The target is a DUF4440 domain-containing protein from Pseudomonadota.

Target sequence: MAVGAVHLPLLDHVLEALLHPSFREFGRSGAHYTRQEIVDSVSTQDVTAVIWSQDFAVEALAENLALLTYRSARVNEQGQLERHTNRASLWQRTDGGWKMRFHQGTATSGFEKQADSLSKKKLLPHYPRPERPIWPSTPK

Starting minibinder: MSEIERLLEFFRRLGFEVYRDEDGDYVVYDPRFDSVVLEVDPDSDDAVLIIKVSIINYMGFSNR

The predicted pose of the binder on its target:
């Protein structure tokens, strides 16, 4: 990304493709966000925080419904993790594909940053990939 | 164009390179930092969701 202010033009189109019409979010602070508030907030960012995410797990709850969980944190200027957050999203299959129906962040204690075991092809960091076939068979 | 290819156009429009590697995976590469930022097996049942999550993470959506 370029240094300084970052504008991500046309983000509205991407979010409309990814967010269910009834999307809502509870942020890690406990705040409630509507779909439109999320769209408005992302399109006006001057600086993009660097976000690390790991421990992705996807569980099919139904033919058209999936639960995604993961952990995230902000990467500060010293490369250290802060603002550790447990994340959950409900994704719903529609005629237009999978769309995020609900997202929640919950503040949590620190966790160690994991190296992605599948990132051996380059010398630089990668986004983590979920391991397969790791959809847990967890009793409800 | 497949749904995977349509989603990966997000990254191309932002200046990333998108290509297939020798294993057949899609790779998203940032030439400015010489870094792979996404690698996904298109035959995985999770491929579309992984790409969608990666787009959302790139946009800073999870910062909330």

Every structure and binding outcome here is a computed prediction, with no affinity measurement behind it.

## Mutant 1

D23E/N57I/S62A left predicted affinity about the same as the starting design's. Binder N57 had only grazed the target, whereas isoleucine settled against its I51, F56 and Y70. S62A gave up packing with target I51 but kept a backbone hydrogen bond to R87, and position 23 made no lasting contact either way. Gain and loss may have cancelled, and the start remained the running best.

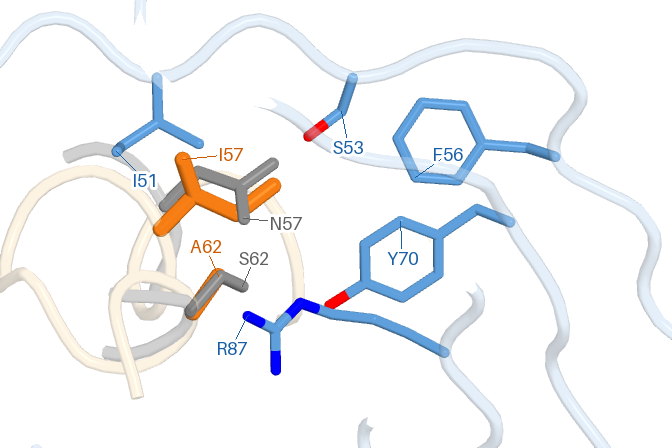
N57I and S62A near target I51, F56, Y70 and R87, with old side chains gray, new ones orange and target residues blue. Only one of the repeated predictions is pictured each time, with dashes for its possible hydrogen bonds; the discussion ignores those that don't recur across predictions.

## Mutant 2

F33H/I55L/N57D gave much higher predicted affinity and became the running best. On the binder's second helix, D57 hydrogen-bonded to target Y70, a natural partner for a carboxylate. Loop residue H33 reached the target's T48 backbone and V50, where phenylalanine had made no stable contact, while I55L lost packing against target L18. The new polar contacts plausibly helped, though no single replacement can take the credit.

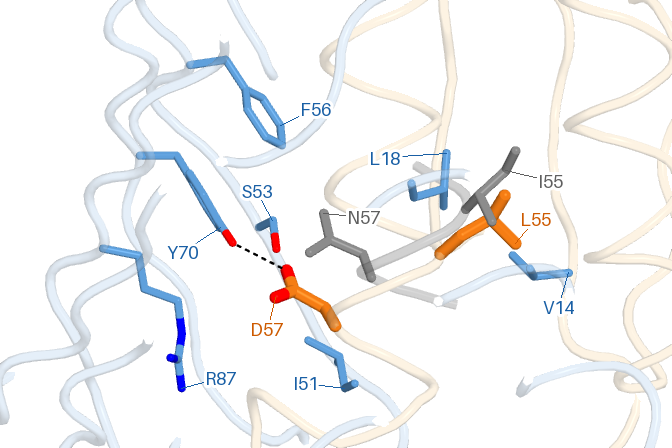
N57D and I55L with target V14, L18, S53 and Y70.

## Mutant 3

Predicted affinity was much lower for M1I/D34E/I50M/R64A. The binder's terminal R64 had formed a salt bridge with target E25, hydrogen-bonded to S41 and lain against Y33 and I38. Alanine kept only a backbone link to R28, a likely source of the loss. I50M also traded target F56 for L123, while binder positions 1 and 34 had little contact to lose.

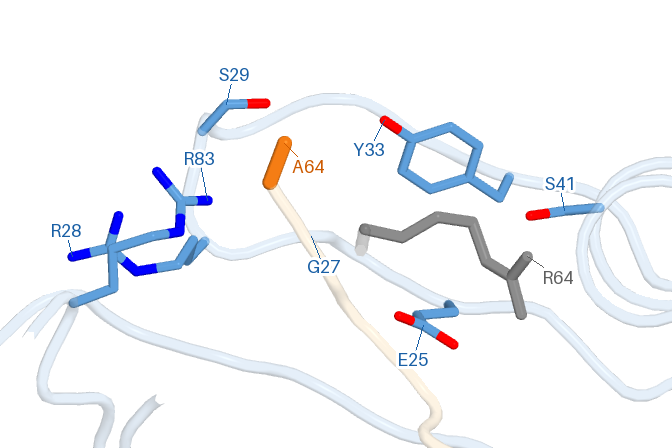
R64A beside target E25, R28, Y33 and S41.

## Mutant 4

H33M/M59F/F61M/R64L also had much lower predicted affinity. Leucine at binder position 64 still met target Y33, but could not replace arginine's salt bridge. F61M kept target F23 and added I38 while losing E25, R87, M100 and H103, suggesting that this site suited an aromatic ring. H33M dropped the hydrogen bond to target T48, and M59F swapped target L15 for V3.

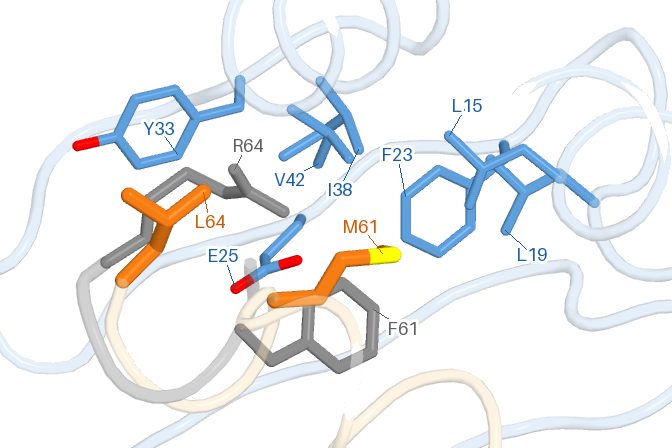
R64L and F61M among target F23, E25, Y33 and I38.

## Mutant 5

S54K alone lowered predicted affinity. Neither side chain did more than brush the target, serine at F56 and lysine at S53. The binder repositioned, however, and its D46, L49 and I50 lost contact with target V58, W98 and F56, respectively. That may have outweighed fresh contacts from binder D57 and M59.

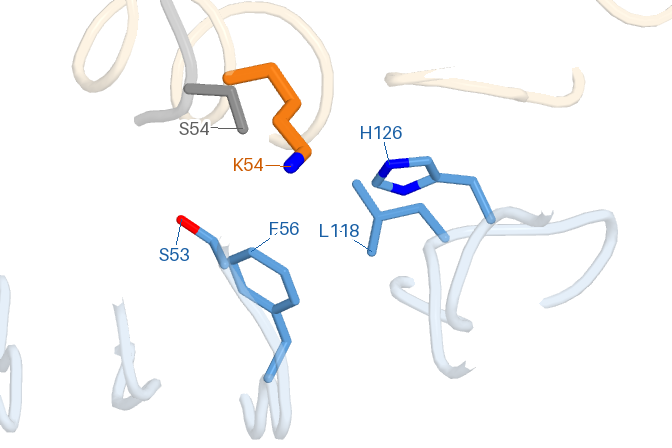
S54K near target S53 and F56.

## Mutant 6

With V37Y/D57V/F61E/N63Y, predicted affinity was much lower, and the complex could not be modelled reliably. Valine could not reproduce binder D57's hydrogen bond to target Y70, and F61E put a charge where a ring had met target F23 and M100. Both could have hurt, as could bulky tyrosines at the lightly engaged binder positions 37 and 63.

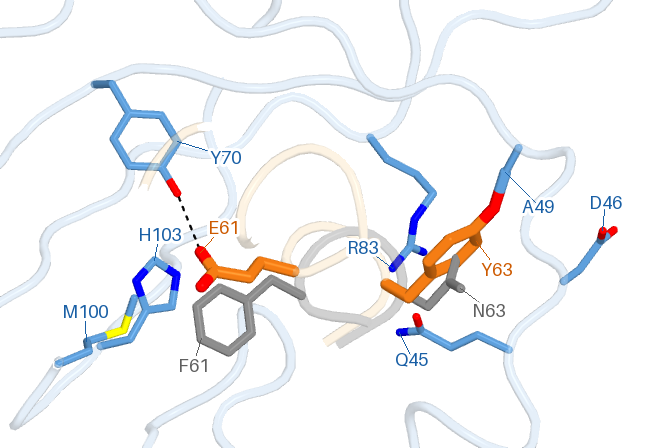
F61E and N63Y with target Q45, R83, M100 and H103.

## Mutant 7

D23S/D34S/E39Q/L49N brought much lower predicted affinity, again without a dependable binding mode. Binder positions 23, 34 and 39 had made faint contact at most, but L49 had rested against target W91 and W98. Putting a polar amide beside those tryptophans was the likeliest problem.

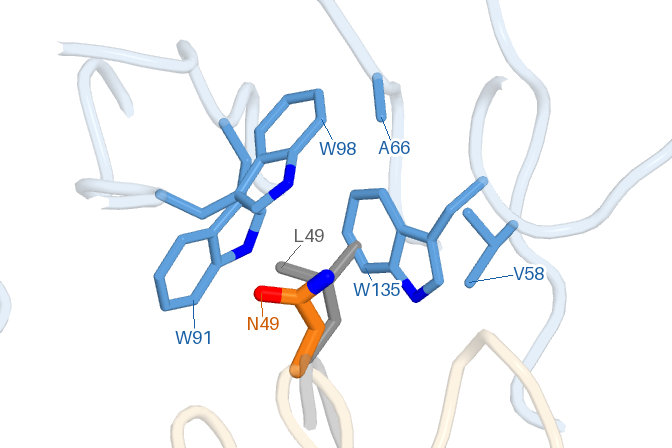
L49N beside target W91 and W98.

## Mutant 8

V53E raised predicted affinity and was carried forward as the running best. Glutamate preserved the valine's packing against target L68, Y70 and W91 and added hydrogen bonds to Y70, S89, W91 and H103. Burying a carboxylate is usually costly, but this pocket offered hydroxyls and ring nitrogens that apparently compensated.

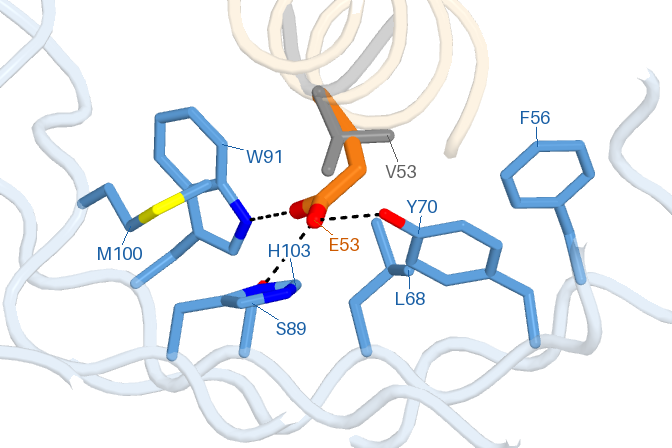
V53E among target L68, Y70, S89, W91 and H103.

## Mutant 9

For D41N/L49K/L55Y, predicted affinity fell far below the running best. Binder K49 still lay along target W91 and W98 and reached A66, but brought a charge to a nonpolar patch. Y55 met target L11 and V14, where leucine had only skimmed L18, and position 41 stayed out of contact. Binder E53 lost packing with target W91, and binder M59 with V14 and L15, so the new side chains may have unseated the helix.

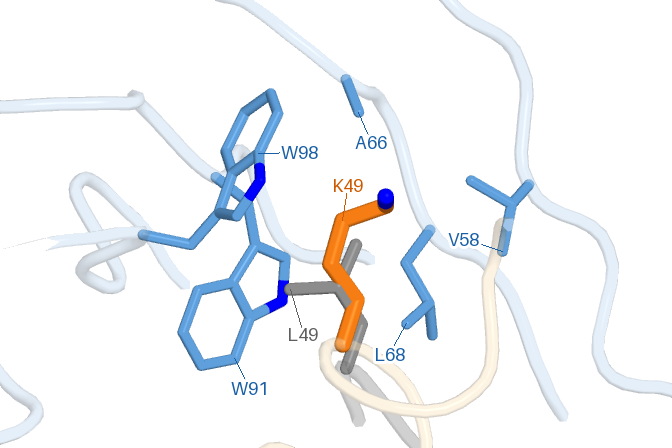
L49K near target A66, W91 and W98.

## Mutant 10

The R32N/V37I/L49M mutant came out much lower in predicted affinity. Methionine kept target W91 and W98 and added A66, while binder I37 remained peripheral. R32N removed contacts with target V3 and T48, and binder K52 lost its hydrogen bond to the target's W98 backbone. These changes did not single out a cause.

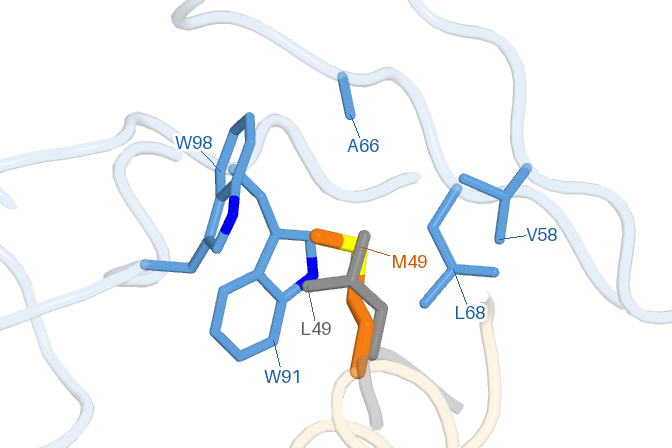
L49M with target A66, W91 and W98.

## Mutant 11

A single replacement, E53L, made predicted affinity much lower. Leucine still touched target L68 and Y70, but lost W91 and all of glutamate's hydrogen bonds. Hydrophobic bulk alone seemed insufficient in this pocket.

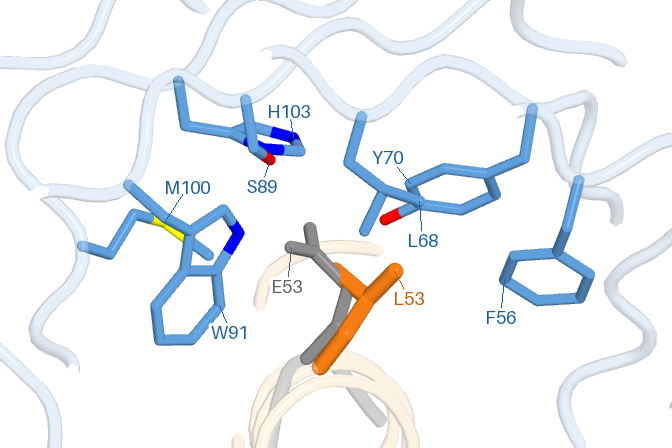
E53L among target L68, Y70, S89, W91 and H103.

## Mutant 12

Predicted affinity was higher for F10W/K52A/E53M/I56L, which became the running best. On the binder's first helix, W10 spread across target L10, H13, V14 and A17, where phenylalanine had met only V14. M53 gave up glutamate's hydrogen bonds but contacted target F56, L68, Y70, M100 and H103, perhaps because an unbranched chain could reach farther than leucine.

The other replacements shed contacts. A52 kept only target W91, and L56 kept L18 and added V14 while leaving L15, W91 and M100. Meanwhile, binder E3, L7 and L14 gained contacts, so closer engagement of the first helix may have contributed.

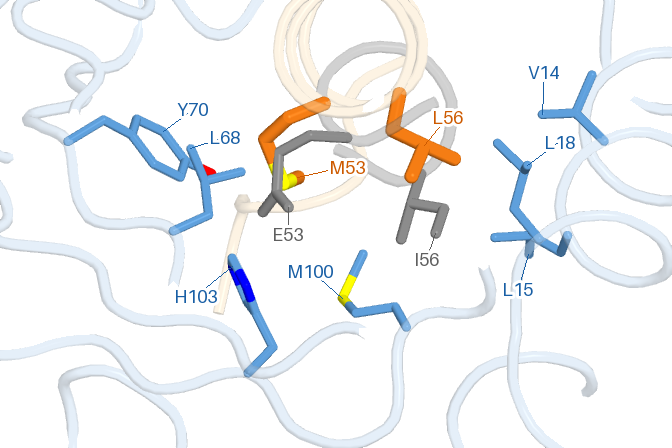
E53M and I56L with target V14, L18, L68, Y70, M100 and H103.

## Mutant 13

W10A/D46W/L55M/Y58V lowered predicted affinity. Binder W46 extended from target V58 to A60, A66 and W98, and M55 gained packing with V14. However, W10A left only glancing contact with the target's helix, and Y58V lost target V50 and W52. Removing these aromatic side chains probably cost more than the additions returned.

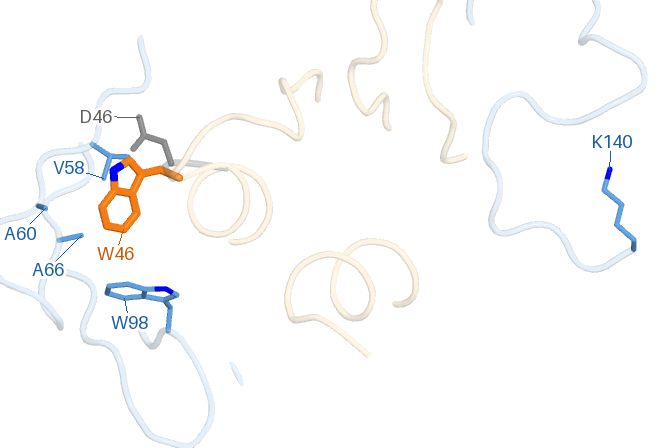
D46W near target V58, A60, A66 and W98.

## Mutant 14

E39K made essentially no difference to predicted affinity, and the running best stood. The glutamate had no persistent partner, and lysine merely brushed target Y127. This binder strand position seemed too peripheral for a charge reversal to matter.

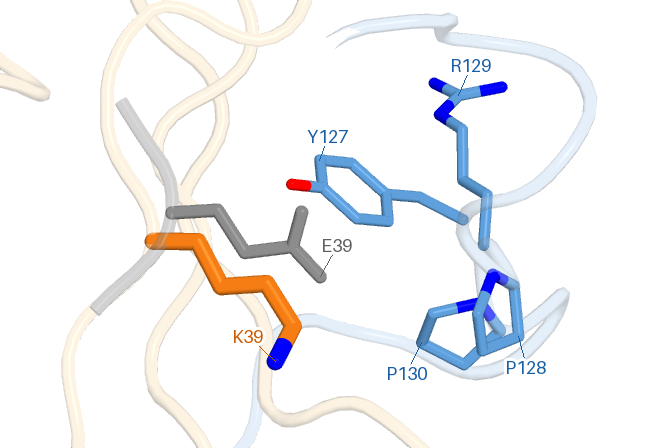
E39K near target Y127 and R129.

## Mutant 15

Predicted affinity held about level with E3Q/W10F/M59I, which was not carried forward. Binder F10 covered the same target residues as tryptophan, suggesting that either ring could serve. Q3 lost the salt bridge to target R93 but kept the hydrogen bond to the W98 backbone. I59 kept target L11 and traded L10 for V14, L15, V42 and a backbone hydrogen bond to Q45, without a net benefit.

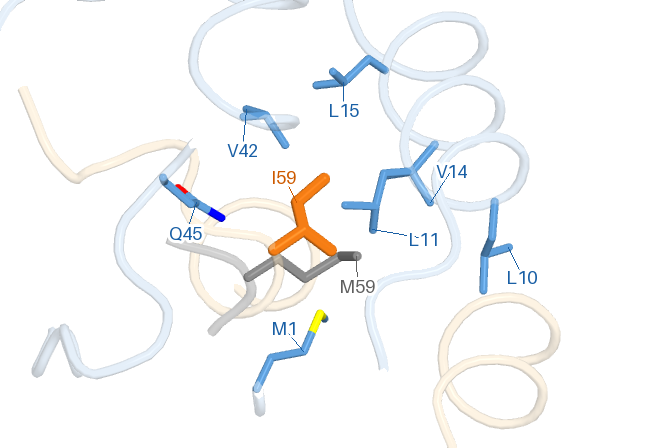
M59I among target L10, L11, V14, L15, V42 and Q45.

## Mutant 16

S35E left predicted affinity roughly unchanged and was not kept. Serine had grazed target D116, whereas glutamate formed a salt bridge with K113. Such pairs often add little when water competes for both charges, which may have been the case here.

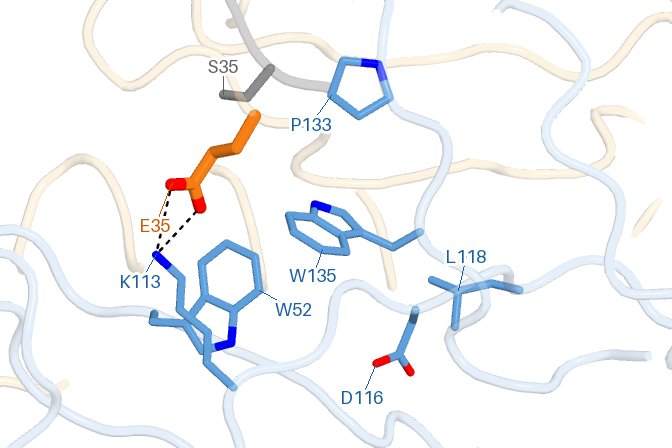
S35E near target K113 and D116.

## Mutant 17

L14E/L49D/G60V had much lower predicted affinity and no trustworthy modelled complex. Binder L14 had contacted target H7 and L10, and binder L49 had met V58, W91 and W98, so both acids replaced nonpolar packing. G60V may also have strained the loop after the second helix, near target A49 and I51.

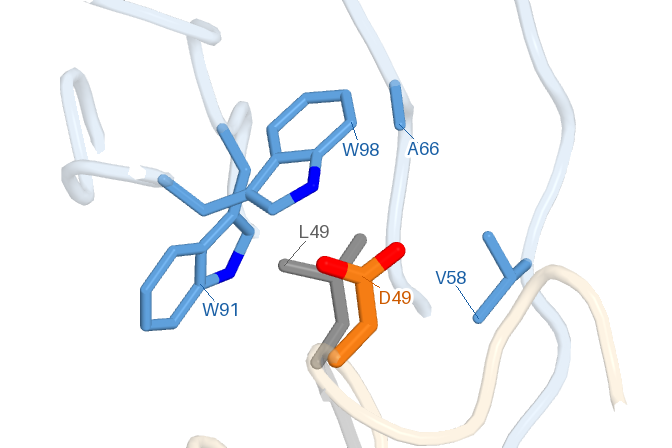
L49D, laid onto the earlier design's pose, beside target V58, W91 and W98.

## What the predictions favor

Mutant 12 was the best design overall, with a confidently modelled interface and much higher predicted affinity than the start. It carried F10W/F33H/K52A/V53M/I55L/I56L/N57D.

Final sequence: MSEIERLLEWFRRLGFEVYRDEDGDYVVYDPRHDSVVLEVDPDSDDAVLIIAMSLLDYMGFSNR

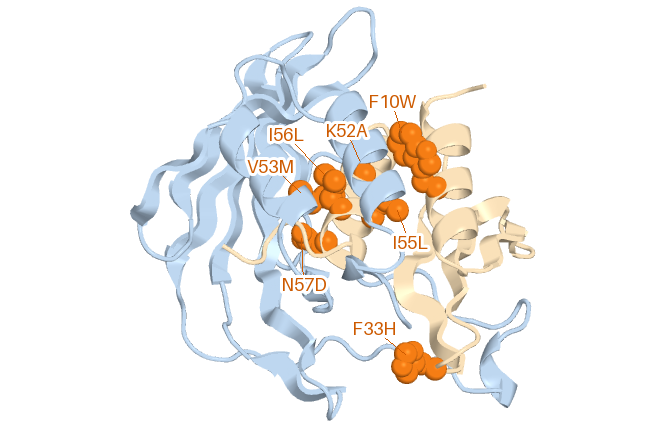
The final complex, with the target pale blue, the binder pale orange and side chains that differ from the start as orange spheres.

The predictions favored a largely nonpolar second helix on the binder, with L49 against target W91 and W98, L56 against V14 and L18, Y58 against V50 and W52, and methionine or isoleucine at 59 beside L11. Position 53 did well with a side chain able to extend toward target H103, either a hydrogen-bonding glutamate or, alongside other replacements, methionine. Aspartate at 57 supplied hydrogen bonds to target S53 and Y70.

On either side, the favored binder had an aromatic residue at 10 against target V14, F61 against target F23 and M100, and R64 paired with target E25. Changing the charge at binder positions 35 or 39 offered little.

The clearest replacements to avoid were E53L and S54K, each of which lowered predicted affinity on its own. Every mutant that replaced L49, F61 or R64 also fared much worse, so the predictions favored keeping them, although those replacements always came with others.